Nanobody mutations against a Bacteroidota acyl carrier protein

The binder covers a patch of helices and loops near the N-terminus of an acyl carrier protein from Bacteroidota. This surface is rich in acidic side chains, with a few nonpolar ones among them. The binder is a 116-residue nanobody whose binding loops are CDR1, CDR2 and CDR3. All structures and outcomes here are computed predictions rather than measurements, and real binding may differ.

Target sequence: MVDKDLFLAGFRDLFDETDPQEIQFETQYKDLEEWSSLTVLSLIVHFEDNYKVKLSPVNIQESSTVDDLYKLIV

Starting design: EVQLVESGGGLVQAGGSLGLSCSASGLTSNYDTRGWYRQAPGKQREFVARISFLGRTKYADTVKGRFTISRDNAKNTVYLQMNSLKPEDTAVYYCSSLDTSNDYYWGQGTLVTVSS

Structure prediction before any mutation:
Amino acid sequence: MVDKDLFLAGFRDLFDETDPQEIQFETQYKDLEEWSSLTVLSLIVHFEDNYKVKLSPVNIQESSTVDDLYKLIV
Amino acid sequence: EVQLVESGGGLVQAGGSLGLSCSASGLTSNYDTRGWYRQAPGKQREFVARISFLGRTKYADTVKGRFTISRDNAKNTVYLQMNSLKPEDTAVYYCSSLDTSNDYYWGQGTLVTVSS
Repeated sequence: MVDKDLFLAGFRDLFDETDPQEIQFETQYKDLEEWSSLTVLSLIVHFEDNYKVKLSPVNIQESSTVDDLYKLIV
Repeated sequence: EVQLVESGGGLVQAGGSLGLSCSASGLTSNYDTRGWYRQAPGKQREFVARISFLGRTKYADTVKGRFTISRDNAKNTVYLQMNSLKPEDTAVYYCSSLDTSNDYYWGQGTLVTVSS
């Protein structure tokens, strides 16, 4: 089972320019200014490498918050 | 209670080097993002450097290439190595911790004075 706090720490690391304080479980991550095709690719790689979960376009489309993403790996 | 304690500040000549450290107590997790900020007289506190739980670093443009942040999780201590110091680096330096509950904790500050 993935520690929720560890998940958040890892998610924050996907962003180079975004202050980590802006990124919380309730944050609508697709509204972040840095959200882009590059960060989408980073997210997909991160999930596969760290959680062995293959994110699909539908998964990303249907999620809105960081917490929604976490729920995909439990 | 969470306590962050800076040390290593002092007076140094321009072009010199200085190492700061910040020990923490009361933190229950190594998942935090640790950082350094500074505040010069009459100015707003500004970001200097941060280091994530996983060791990923970011630096302000004004210090990039001169300052190095590192952490020792076994000692709950974060370090800032400052090289090629300039008078404009003169400030009170504060360490910080941002936990996953989004609470920022701050140290008391340590003064760094860079003389020309």

Numbering is sequential along each chain and follows no antibody scheme. Every mutation is in the binder, and each mutant is made from the best design so far and compared with it.

L98I in CDR3 is worth a look, because it is predicted to impair binding. L98 rests against target P20 and Q21, and with isoleucine the binder cannot be placed reliably. Branching next to the backbone may fit poorly in this setting. The starting design stays.

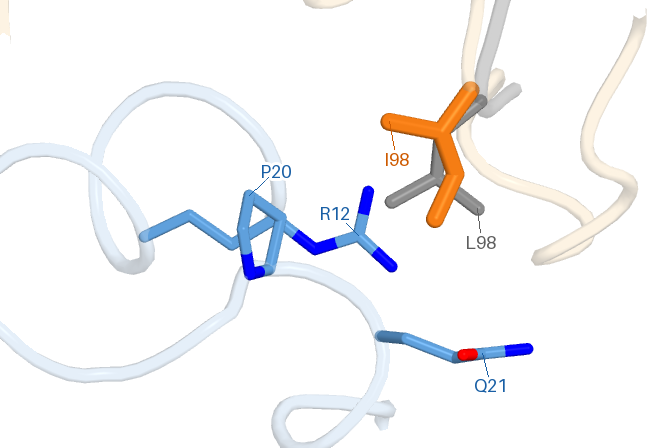
L98I near target R12, P20 and Q21, with the old side chain in gray, the new one in orange and target residues in blue. In every panel, a dashed line is a polar contact in that particular model; some don't hold up in repeat predictions, and the text doesn't count them.

Predicted affinity with Y31L in CDR1 is essentially unaltered. Tyrosine lies against target D3, D5 and L6, while leucine covers D5, L6 and A9. Elsewhere, new contacts include a salt bridge from binder R56 to target D13, but binder T100 leaves target L8. Gains and losses may cancel, and Y31 is kept.

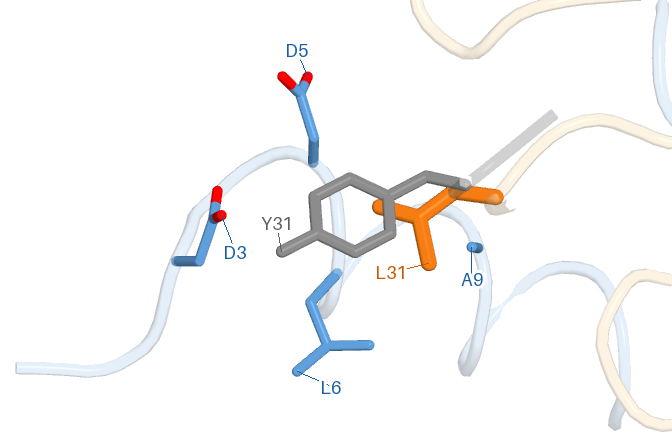
Y31L beside target D3, D5, L6 and A9.

The R50I mutant is predicted to bind the target worse. R50, in CDR2, leans on target P20, and its replacement leaves no dependable model of the complex. Isoleucine probably lacks the reach and positive charge that suit this acidic loop, and it is not kept.

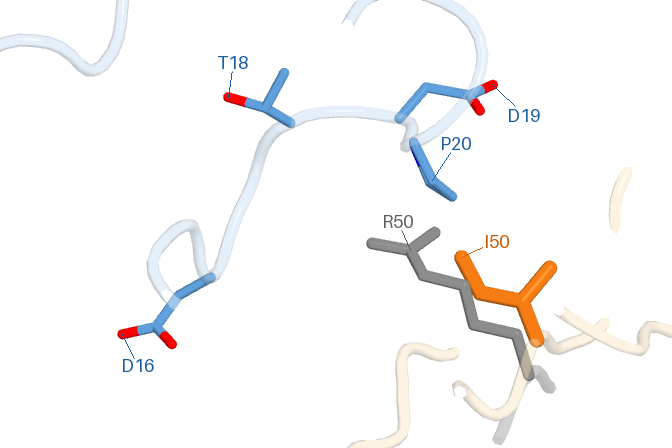
R50I beside target D16, T18, D19 and P20.

Compared with the best design so far, the binder carrying T33N shows no real change in predicted affinity. T33, in CDR1, only grazes target P20. Asparagine sits more fully against it, and the backbone of binder D99 gains a hydrogen bond to target R12. The added contact brings no evident benefit, so T33 stays.

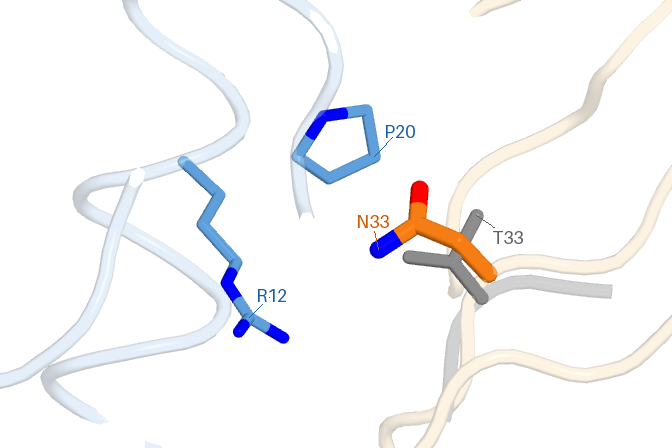
T33N with target R12 and P20.

Given Y31S and Y104W, the mutant is expected to fall short of the best design so far. Y31 covers target D3, D5 and L6, and Y104 in CDR3 meets target Q21. With one shrunk and the other enlarged, the binder's placement becomes uncertain. Either change could be responsible, and both are dropped.

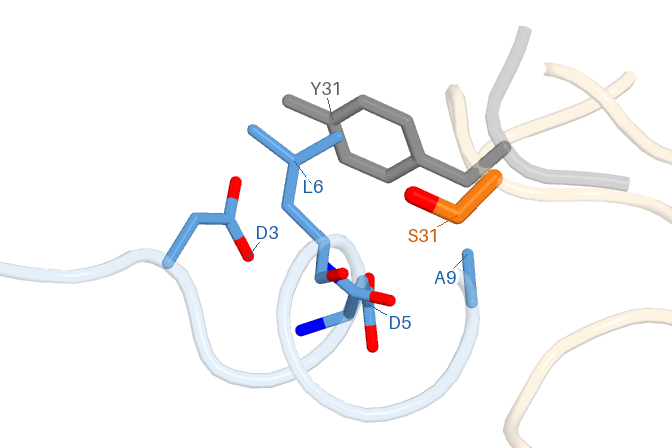
Y31S with target D3, D5, L6 and A9.

S52G with L98I yields a binder predicted to grip the target about as firmly. Glycine gives up the hydrogen bond from S52, in CDR2, to target D13, while I98 still meets target P20 and Q21. Binder R50 gains a bond to the backbone of target D16. Since L98I alone scores as a loss, a more flexible CDR2 may be compensating. Neither mutation is kept.

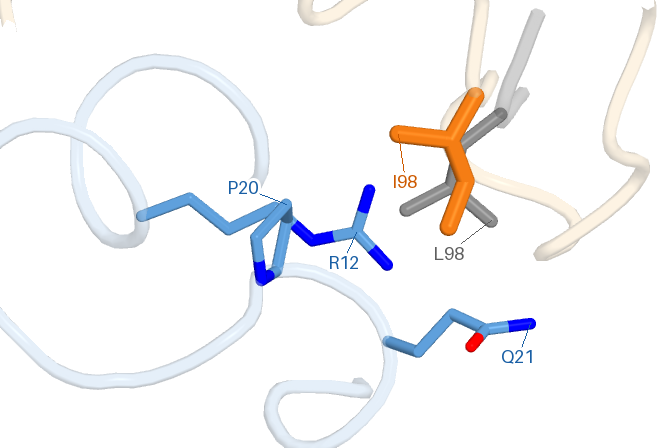
L98I with target R12, P20 and Q21.

The pair S52H and R56K is worth a look, because it is predicted to improve binding greatly. Where serine bonds to target D13, histidine hydrogen-bonds to the backbone of target R12 and F15 and fits against R12, D13 and P20. K56 stays against target D13 and D16, though without arginine's salt bridge to D16. The backbones of binder F53 and L54 now bond to target D13, and binder R50 reaches the backbone of target D16. CDR2 appears to seat more closely, but neither mutation is tested alone. Both are carried forward.

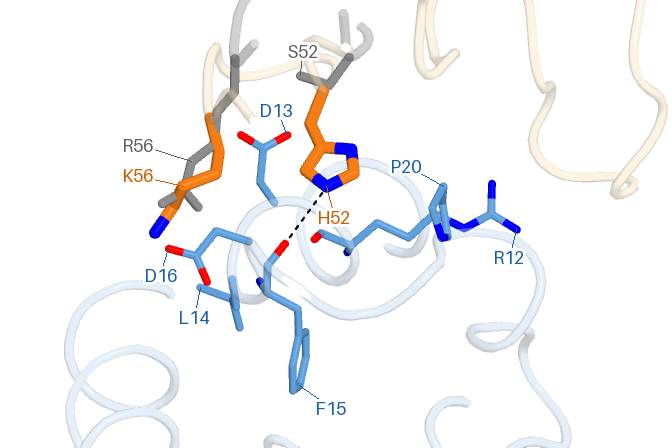
S52H and R56K among target R12, D13, F15, D16 and P20.

Predicted affinity with H52R and F53R is severely compromised. The mutations remove the histidine that bonds to the target backbone and the phenyl ring that covers target L6 and A9, and no convincing complex emerges. Positive charge seems a poor substitute for fit, even on an acidic surface. Both are discarded.

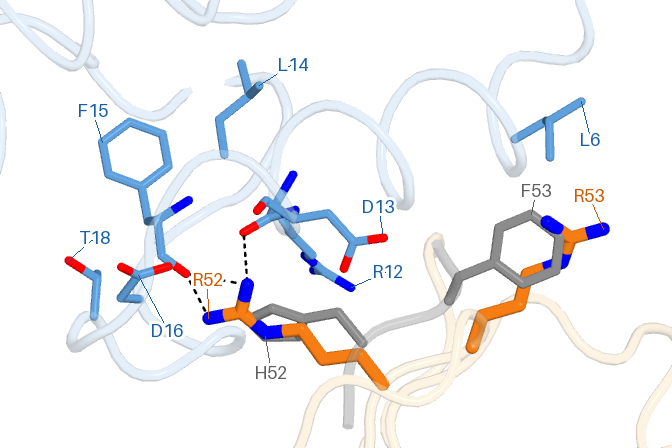
H52R and F53R near target L6, R12, D13, F15 and D16.

The Y104L mutant is predicted to bind far worse. Y104 lies against target Q21, and with leucine the binder has no well-defined position. A flat aromatic face may suit the glutamine or help support CDR3. Y104 stays.

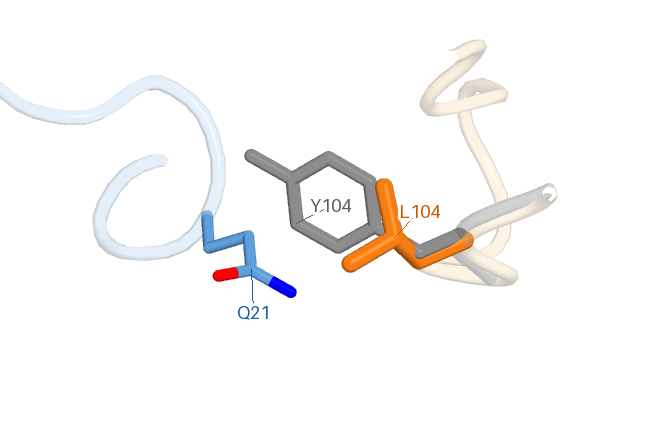
Y104L beside target Q21.

Compared with the best design so far, the binder carrying H52S and T100S shows a loss of predicted affinity. S52 bonds to target D13 in place of the backbone of R12 and F15. In CDR3, S100 keeps the hydrogen bond to target D5 but, lacking threonine's methyl group, loses L8 and A9. Both sites give up packing and may share the cost, and neither change is kept.

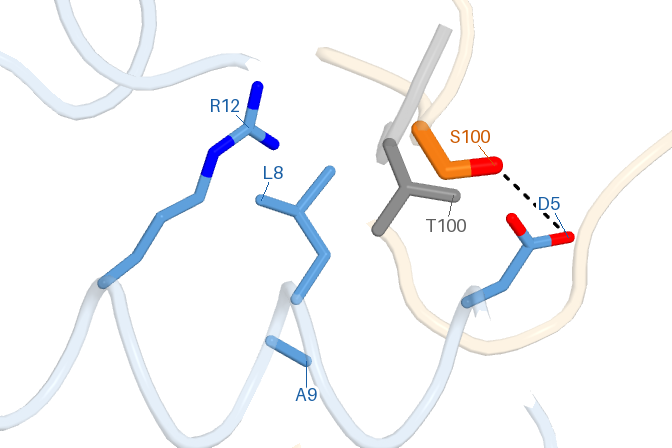
T100S with target D5, L8, A9 and R12.

Given S29N in CDR1, the mutant is expected to surpass the best design so far in binding. Serine makes no lasting contact, and asparagine only brushes target D5, which hardly explains the gain. S29N is carried forward.

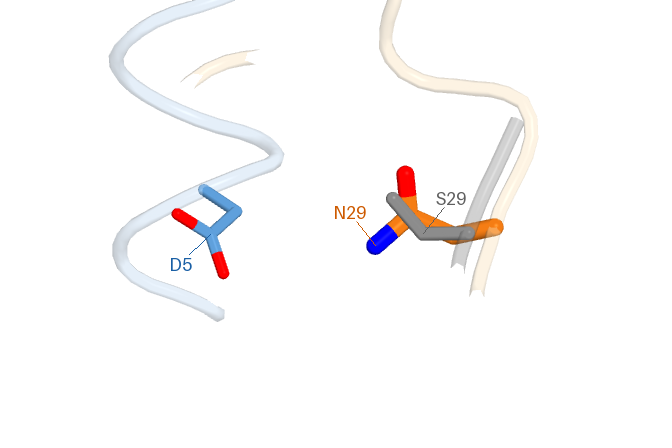
S29N near target D5.

R50F yields a binder predicted to grip the target far less firmly. R50 now hydrogen-bonds to the backbone of target D16 and T18 as well as touching P20. Phenylalanine lies against D16 and P20 but cannot make those bonds. Together with R50I, this suggests that nonpolar bulk cannot replace arginine's polar tip. R50 stays.

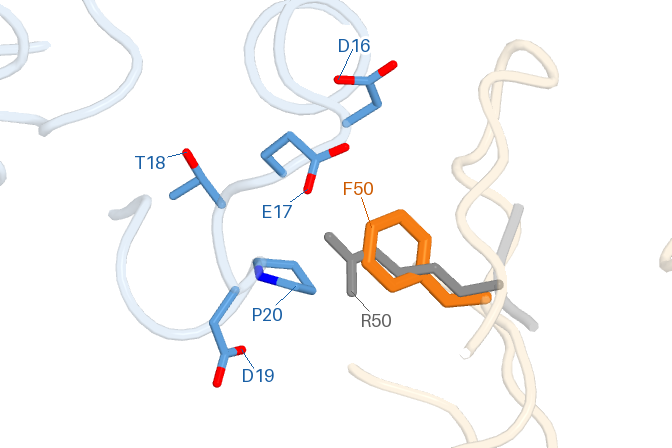
R50F along target D16, E17, T18, D19 and P20.

T100I is worth a look, because it is predicted to impair binding severely. Threonine hydrogen-bonds to target D5 and nestles against D5 and L8, whereas the mutant cannot be docked with confidence. Isoleucine swaps the hydroxyl for a larger nonpolar group, probably a poor neighbor for the aspartate. T100 stays.

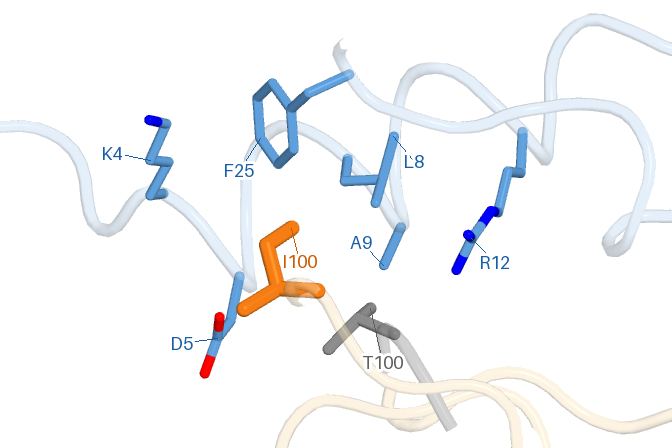
T100I near target D5, L8, A9 and R12.

Predicted affinity with Y31M is badly compromised. Y31 rests on target D5 and L6, and methionine leaves the binding mode unresolved. Leucine is tolerated in the starting design, so the trouble may lie in methionine's flexibility or in the changed surroundings, rather than simply in losing the ring. Y31 stays.

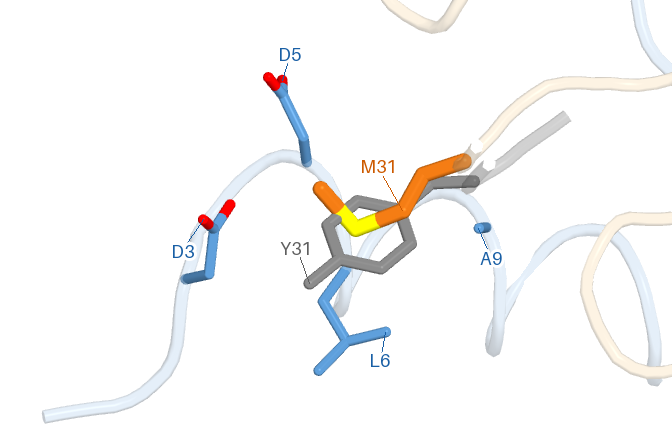
Y31M with target D3, D5, L6 and A9.

The N30G mutant is predicted to bind the target better. Neither residue at this CDR1 position makes a persistent contact, so the interface offers no direct explanation. Glycine may let the loop take a backbone shape that is strained with other residues. N30G is carried forward.

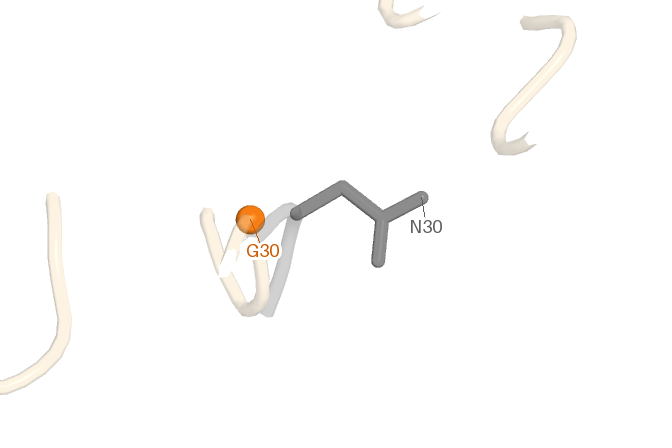
N30G, with no target residue close enough to be drawn.

Compared with the best design so far, the binder carrying T28K shows about the same predicted affinity. T28, in CDR1, has no regular partner, while lysine forms a salt bridge with target D5. Such a bridge may only repay the cost of taking its charges out of water. T28 stays.

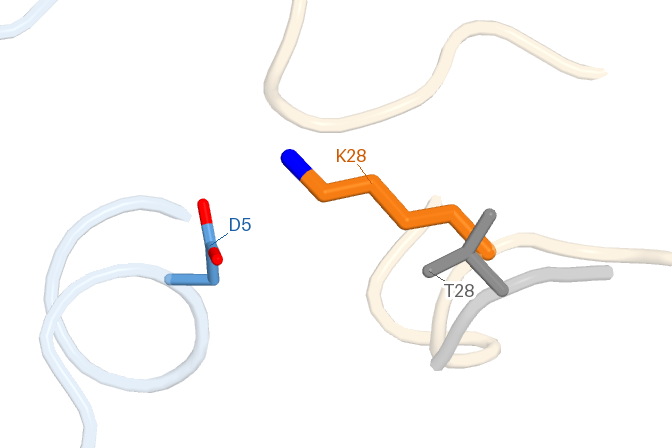
T28K beside target D5.

Given Y31N and N102Y, the mutant is expected to fall far short of the best design so far. N102, in CDR3, hydrogen-bonds to target R12, Q24 and the backbone of Q21. The mutant docks differently, with Y102 against target V40, P57, I60 and Q61, and N31 no longer holding target D5 and L6. Tyrosine may be too large for the original polar site, but the two effects cannot be separated. Both mutations are dropped.

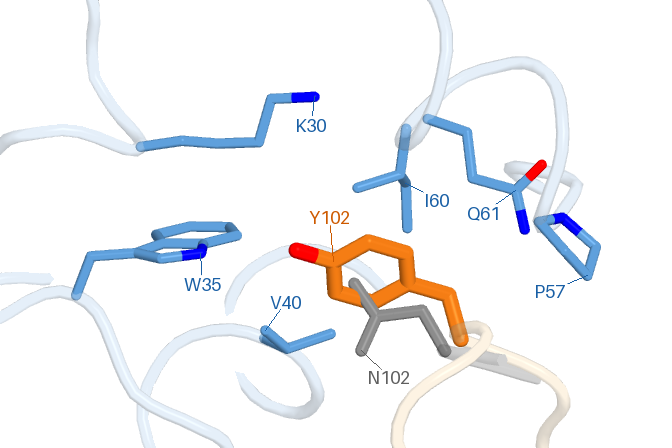
N102Y near target V40, P57, I60 and Q61, with the old binder laid onto the new pose.

H52S with D103K yields a binder predicted to hold the target far less firmly. Serine again trades the bonds to the backbone of target R12 and F15 for bonding to D13, and binder R50 and F53 lose contacts too. Position 103, in CDR3, does not engage the target with either residue. That points toward the lost histidine, although an indirect effect of K103 is possible. Neither change is kept.

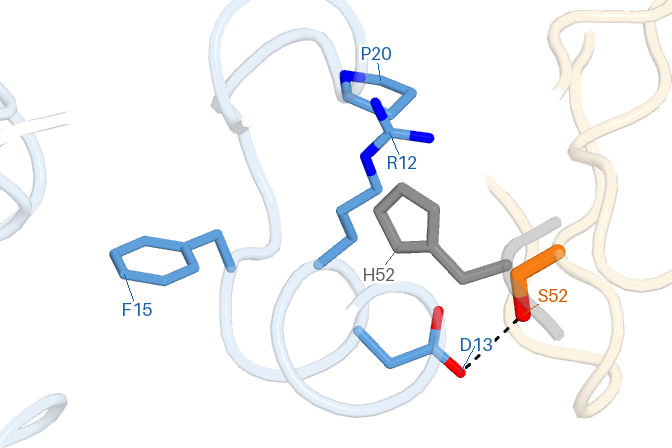
H52S with target R12, D13, F15 and P20.

T33G is worth a look, because it is predicted to weaken binding greatly. In this design T33 sits against target P20, and without its side chain no reliable complex is modelled. Since asparagine is tolerated in the starting design, the position seems to need a side chain, either to meet the proline or to steady the loop. T33 stays.

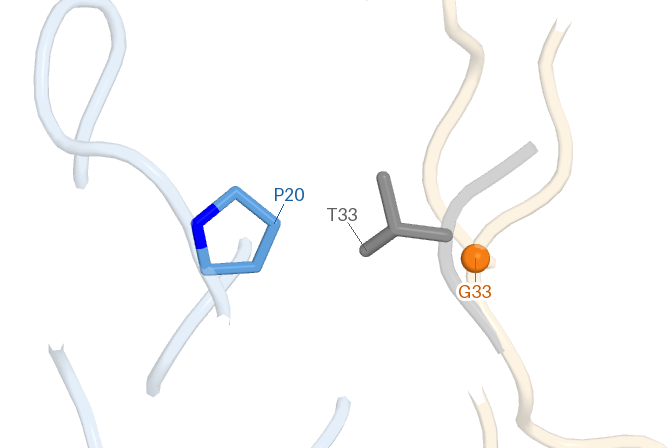
T33G beside target P20.

The best design overall carries S29N, N30G, S52H and R56K. It is predicted to bind far better than the starting design, and its interface is modelled with confidence.

Final design: EVQLVESGGGLVQAGGSLGLSCSASGLTNGYDTRGWYRQAPGKQREFVARIHFLGKTKYADTVKGRFTISRDNAKNTVYLQMNSLKPEDTAVYYCSSLDTSNDYYWGQGTLVTVSS

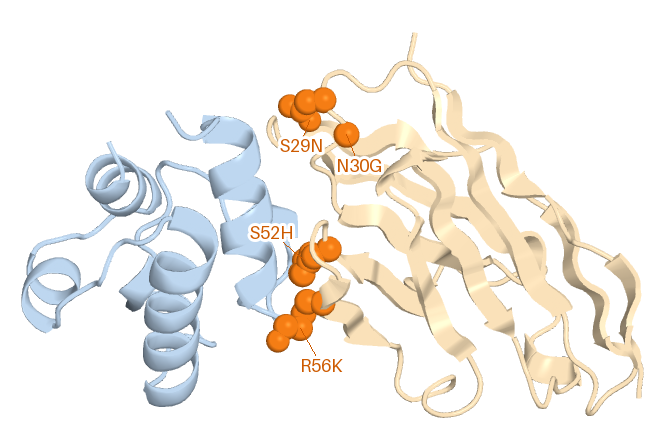
The whole final complex, with the target in pale blue, the binder in pale orange and the side chains that differ from the start as orange spheres.

The predictions favor a binder whose CDR2 hydrogen-bonds closely to the target from R12 to T18. Histidine at binder position 52, gained together with lysine at 56, and arginine at 50 reach the target backbone. The binder backbone from F53 to K56 bonds to target D13, while F53 covers target L6 and A9 and binder K58 pairs with target E17.

Around that core, they favor small polar side chains in CDR3, with threonine at 100 for target D5 and L8 and asparagine at 102 for target R12, Q21 and Q24. Packing comes from Y31 on target D5 and L6, a modest side chain at 33 on target P20, and L98 and Y104 around target Q21. Asparagine at 29 and glycine at 30 help despite little or no contact.

The predictions argue against nonpolar replacements for binder R50 or T100, glycine at 33, methionine at 31, leucine at 104 and, with less certainty, giving up H52. Added positive charge brings no predicted gain in these mutants, acidic as the target surface is.